Designing a minibinder against the Serratia fonticola FimD/PapC N-terminal domain-containing protein

Target sequence: MPGTYLVGIYLNDSLVDTRDVSFVGVNGKLQPQLTASYLGNIGVKLAAFPPLQQLPVEQPVTDLGRYIPQAGSQFDFTQQRLNLSIPQAALSNEGASAG

Starting binder: MSEEEAEEAMMHKTMFMLNRYLFKKRERKGGDLTLKDLNKIIKILEDGEGDDEDDEDLKEFSKEERKIAKEFLEYLLKEKQ

Here is the predicted structure of the unmutated complex.
């Protein structure tokens, strides 16, 4: 079901944020509406992916794998988790938080 | 408003309420909800007679909303198998 849900956002199994995220249906799957700016804030190397960097500030990134090879997202409604799978090569080294 | 639009609006409201309920349950537990936890919630939604202290949050669900929430959770649990 499309909608805005309160979720924990997990980047490669590490909790990085808790917030409302809007989801839309695309080909029978829920896609989170996250911007490139937000992805940069949680650790994605935007400079390594110019098409992602060039998206309008307000535009959601549809299908992470189109912009970041091997990346994807999965919404686990029962656990209220948005799981982001992003290759380490696409991540900044600044994610030194414990936990 | 058509019957289809009214049903969809009820579905969206139910999903929003279920999201908040599950989030709160997860916070109280301090960890992931197990299959046991989720099956217990399904039974409470089905029976409507749970004596659990956590059932205060279910008072916000109408009978129809509880049915929708139950069926959705059952669907999700089937997908996880």
């Amino acid at each position: 079901m499309p909608g805005t849900y309160l979720v924990g956002i997990y980047l490669n199994d590490s909790l990085v944020d808790t917030r409302d995220v809007s989801f839309v249906g695309v080909n029978g799957k829920l896609q989170p509406q996250l911007t490139a700016s937000y992805l940069g804030n949680i650790g994605v190397k935007l400079a390594a992916f110019p098409p992602l960097q060039q998206l309008p500030v307000e535009q959601p990134v549809t299908d992470l794998g189109r912009y970041i090879p091997q990346a994807g997202s999965q919404f686990d409604f029962t656990q209220q988790r948005l799981n982001l799978s992003i290759p380490q090569a696409a991540l900044s080294n600044e994610g030194a938080s414990a936990g | 408003m058509s019957e289809e639009e009214a049903e969809e609006a009820m579905m969206h409201k139910t999903m929003f309420m279920l999201n908040r309920y599950l989030f709160k349950k997860r916070e109280r537990k301090g960890g992931d909800l197990t299959l046991k936890d989720l099956n217990k919630i399904i039974k409470i939604l089905e029976d409507g007679e749970g004596d659990d202290e956590d059932d205060e949050d279910l008072k916000e669900f109408s009978k129809e909303e509880r049915k929708i929430a139950k069926e959705f959770l059952e669907y999700l649990l089937k997908e996880k198998q």

All structures here were predicted, and the effect of each change was inferred from those predictions rather than measured.

1. Changing L to H at position 22 was predicted to diminish binding sharply. In the binder's first helix, L22 had rested against target F77 and Q80, whereas H22 kept only Q80. Binder R26 also lost a hydrogen bond to target Y10, and binder K80 its salt bridge to target D76. A polar ring was probably a poor substitute for leucine beside the hydrophobic F77.

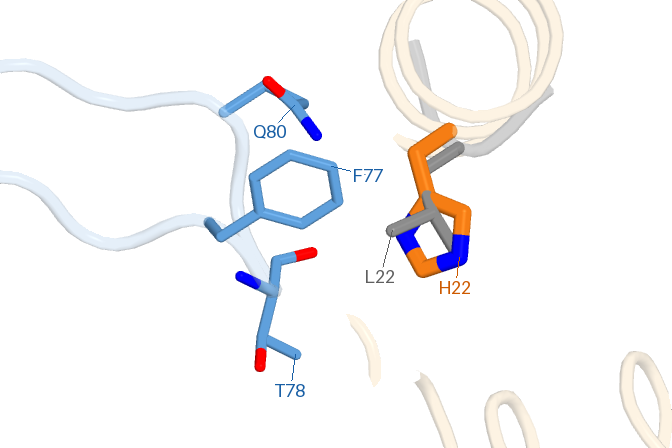
L to H at binder position 22 near target F77, T78 and Q80, with the old side chain in gray, the new one in orange and target residues in blue. Here and below, any dashes link polar atoms that lie close in one sampled model; the description keeps to bonds found in a majority of the models.

2. V in place of L at position 22 underperformed the parent in silico. Valine also touched target Q80 but missed F77. Since it is hydrophobic but shorter than leucine, the position seemed to need reach as well as nonpolar character.

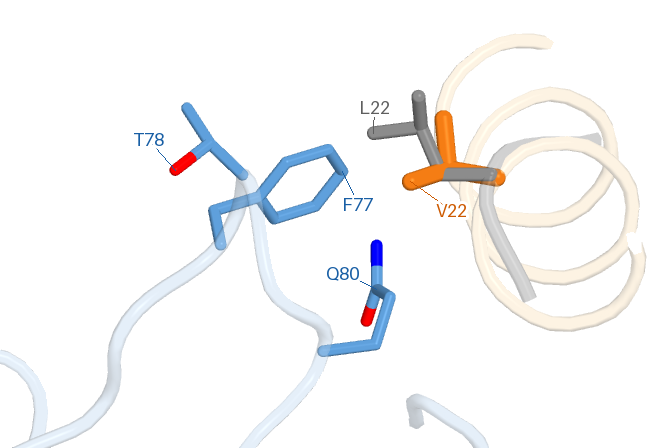
L to V at position 22, with target F77, T78 and Q80.

3. N to I at position 19 gave a large predicted loss. N19, in the first helix, had lain against target Y5 and Q80 and hydrogen-bonded to both Q80 and the backbone of L6. Isoleucine's side chain cannot make such bonds, a plausible cause, although the variant could not be placed reliably enough to read its contacts.

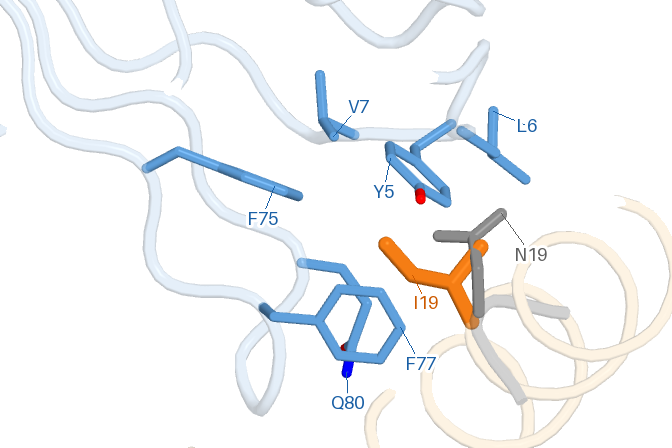
N to I at position 19, with target Y5, L6, F77 and Q80.

4. Pairing F to L at position 23 with L to F at position 33 left predicted binding about level. In the first helix, F23 had covered target L6, T18 and Q80, while the smaller L23 reached only L6. In the loop after that helix, F33 kept the backbone hydrogen bond to target Q79 and added packing against it. A loss and a gain may have cancelled, but neither change was tested alone.

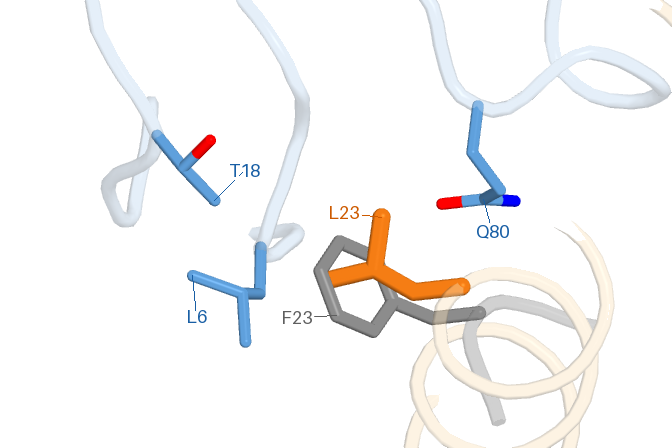
F to L at position 23, with target L6, T18 and Q80.

5. With R to W at position 20, the variant was expected to be a much weaker binder. The first-helix arginine had leaned on target L6 and formed a salt bridge with target D20. The variant's placement was too uncertain to interpret, but losing the charge or adding a rigid, bulky ring could have been responsible.

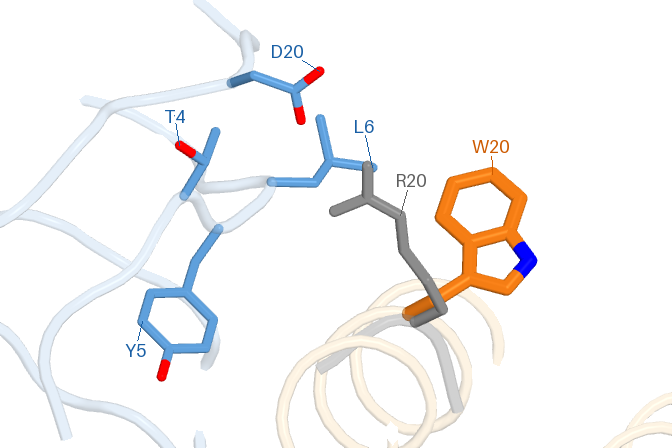
R to W at position 20, with target T4, Y5, L6 and D20.

6. N to W at position 19 underperformed badly in silico. As with isoleucine, no dependable bound arrangement emerged. Two very different hydrophobic replacements had now fared poorly, suggesting that the site favored a compact amide able to hydrogen-bond to the target's strand at L6.

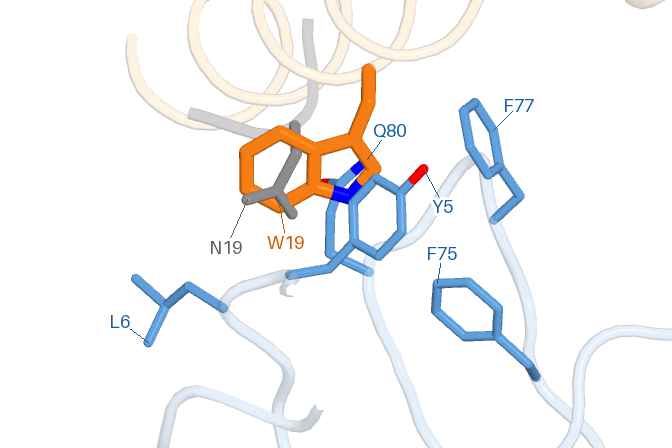
N to W at position 19, with target Y5, L6, F77 and Q80.

7. Changing F to Q at position 16 was predicted to boost binding, and this variant became the parent. F16, in the first helix, had only grazed target T4 and Y5, whereas Q16 hydrogen-bonded to the T4 backbone. A polar side chain may have suited this strand better than an underused ring. The gain came despite binder N19 losing its hydrogen bond and packing with target Q80.

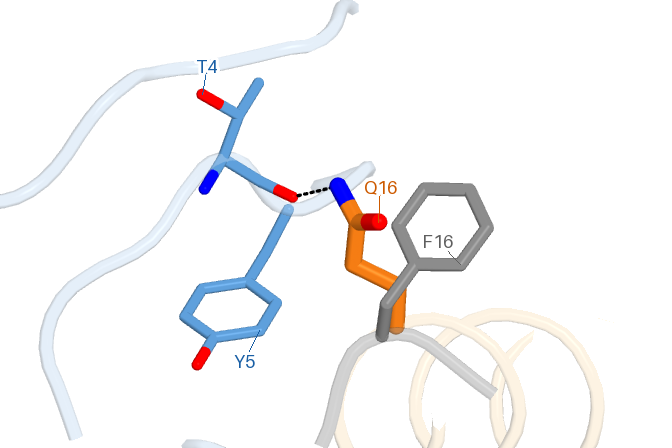
F to Q at position 16, with target T4 and Y5.

8. L to Y at position 33 outperformed the parent in silico and was carried forward. The loop's backbone hydrogen bond to target Q79 remained, and the tyrosine now also lay against that residue. The broad ring probably offered the glutamine more surface than leucine had.

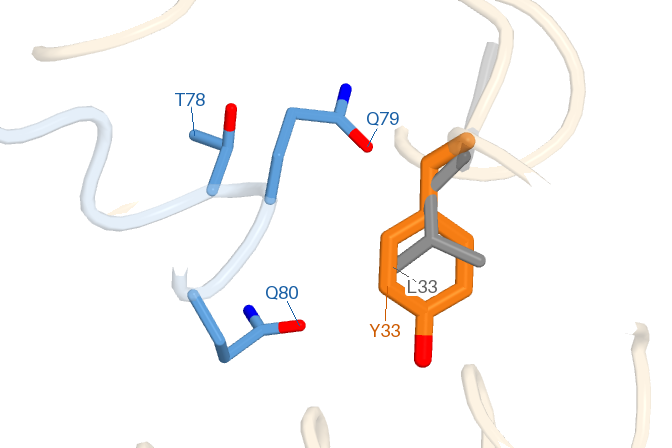
L to Y at position 33, with target T78, Q79 and Q80.

9. R to Y at position 26 was expected to hurt considerably. R26, in the first helix, had packed against target Q79 and hydrogen-bonded to its backbone, despite sitting near the like charge of target R81. Y26 removed that repulsion and bonded to target Y10, but gave up both Q79 contacts, which apparently mattered more.

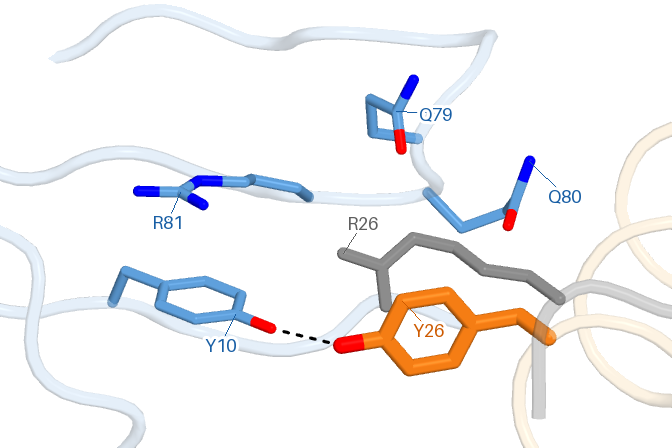
R to Y at position 26, with target Y10, Q79, Q80 and R81.

10. R to K at position 26 made little predicted difference, so arginine stayed. Lysine preserved the hydrogen bond to the backbone of target Q79, though it lost the packing there and the close approach to R81. Together with the tyrosine result, this pointed to a long, flexible donor reaching that backbone as the useful feature.

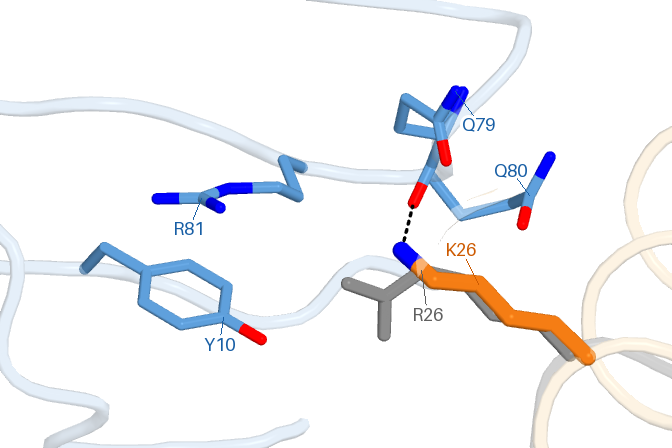
R to K at position 26, with target Y10, Q79, Q80 and R81.

11. Combining L to N at position 38 and L to F at position 76 produced a large predicted loss. Both leucines, in the binder's second and fourth helices, had touched target T78, and L76 had also met F77. N38 made no lasting contact, and F76 kept only F77. Packing shifted elsewhere too: binder L22 and F72 left target F77 and binder R20 left target L6, while binder M15 picked up F77 and binder L73 and L77 picked up T78. The fit around the target's short helix seemed disturbed, but neither change could be singled out.

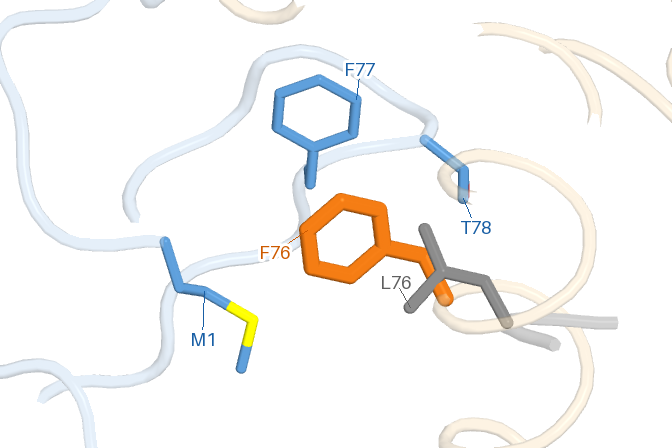
L to F at position 76, with target M1, F77 and T78.

12. M to Y at position 15 together with D to T at position 32 gave a predicted gain, and both entered the parent. In the first helix, Y15 spanned target M1 and Y5, where the parent's methionine had met only Y5. In the loop, T32 merely brushed target Q79, giving up the aspartate's packing there and its salt bridge to target R81. Binder R26 gained a hydrogen bond to target Q80, while binder Q16 lost its bond to T4. The ring's wider coverage may have helped, but the credit could not be divided between the changes.

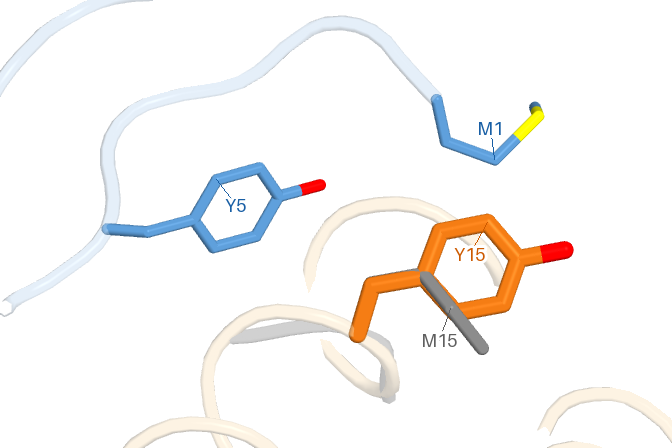
M to Y at position 15, with target M1 and Y5.

13. L to G at position 76 was predicted to diminish binding greatly. Without a side chain, the position lost its hold on target F77 and T78, and a new hydrogen bond from binder K80 to T78 did not compensate. Glycine likely left a gap in the hydrophobic packing and may also have loosened the fourth helix.

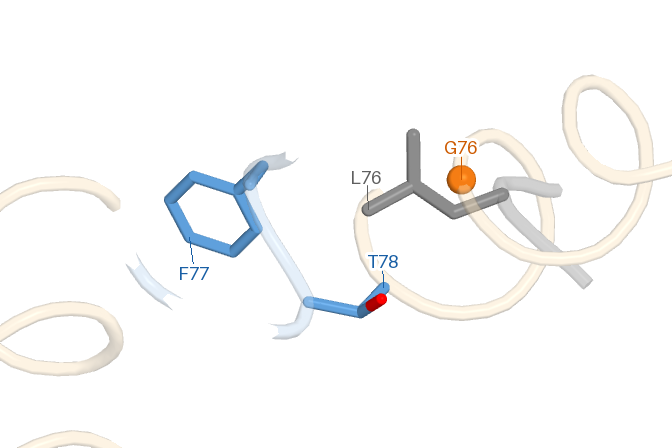
L to G at position 76, with target F77 and T78.

14. Q to K at position 16 performed much like the parent in silico and was not kept. By now Q16 only skimmed target T4 and Y5, and lysine did the same. This peripheral position appeared to accept either flexible polar residue.

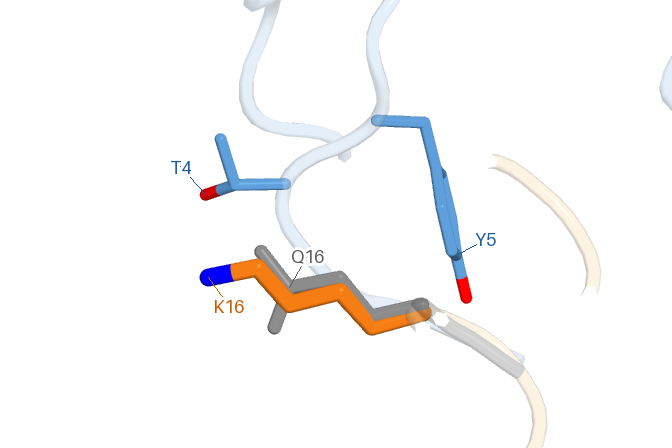
Q to K at position 16, with target T4 and Y5.

15. Y to N at position 33 was expected to make a far weaker binder. The backbone hydrogen bond to target Q79, the tyrosine's only clear contact in this parent, survived. Elsewhere, binder R26 lost its bond to target Q80 and binder H12 gained one to the backbone of target P2. The direct contacts did not explain the drop, although the ring may have been supporting the loop and nearby R26.

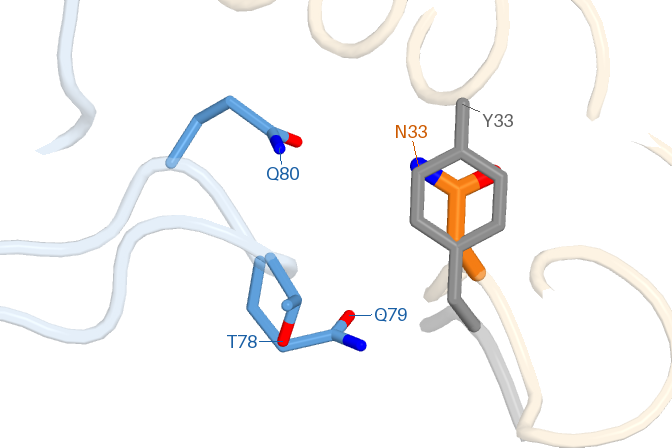
Y to N at position 33, with target T78, Q79 and Q80.

16. Swapping H for I at position 12 was predicted to be roughly neutral, and histidine stayed. Both residues, in the first helix, made only glancing contact with target P2, so their chemistry probably counted for little.

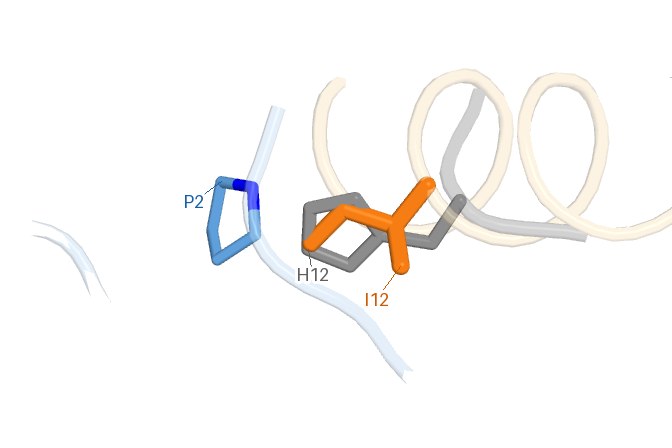
H to I at position 12, with target P2.

17. Y to W at position 33 was expected to hurt. Tryptophan kept the backbone bond to target Q79, packed against that residue and added a hydrogen bond to Q80, while binder Q16 regained its bond to target T4. However, binder L22 lost contact with target F77, as had happened in both substitutions at position 22. The larger ring may have shifted the binder away from packing worth more than the new contacts.

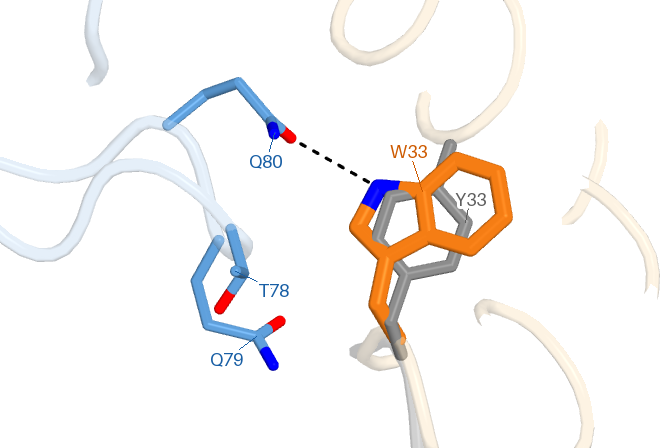
Y to W at position 33, with target T78, Q79 and Q80.

The best design was variant 12, which carried M to Y at position 15, F to Q at position 16, D to T at position 32 and L to Y at position 33. It far outperformed the starting binder in silico, and its interface was predicted with confidence.

Final binder: MSEEEAEEAMMHKTYQMLNRYLFKKRERKGGTYTLKDLNKIIKILEDGEGDDEDDEDLKEFSKEERKIAKEFLEYLLKEKQ

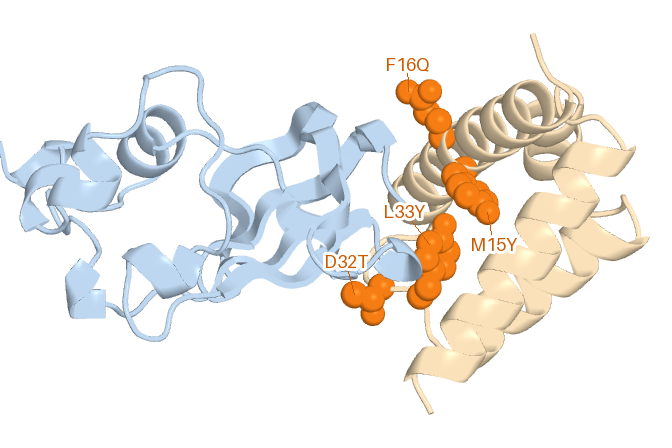
The final complex, with the target in pale blue, the binder in pale orange and the side chains that differ from the start as orange spheres.

The predictions favored hydrophobic packing around target F77 and T78, supplied by binder L18, L22, L38, F72 and L76, with binder K80 pairing with target D76 alongside. Leucine did best at 22, ahead of a shorter or polar residue, and glycine at 76 was costly. Along the target's strands, the predictions favored asparagine at binder position 19 for the L6 backbone, and arginine over tryptophan at 20, although R20 was not among the final contacts. Binder F23 covered target L6, T18 and Q80, and binder Y15 covered target M1 and Y5, but neither position was tested alone.

At target Q79, the favored partners were arginine or lysine at binder position 26 and tyrosine at 33, where leucine, asparagine and tryptophan all did less well. Position 16 preferred glutamine or lysine to phenylalanine, and position 12 accepted histidine or isoleucine. The changes to avoid, by these predictions, were hydrophobic residues at 19, tyrosine at 26, and anything that gained peripheral contacts at the expense of packing against target F77.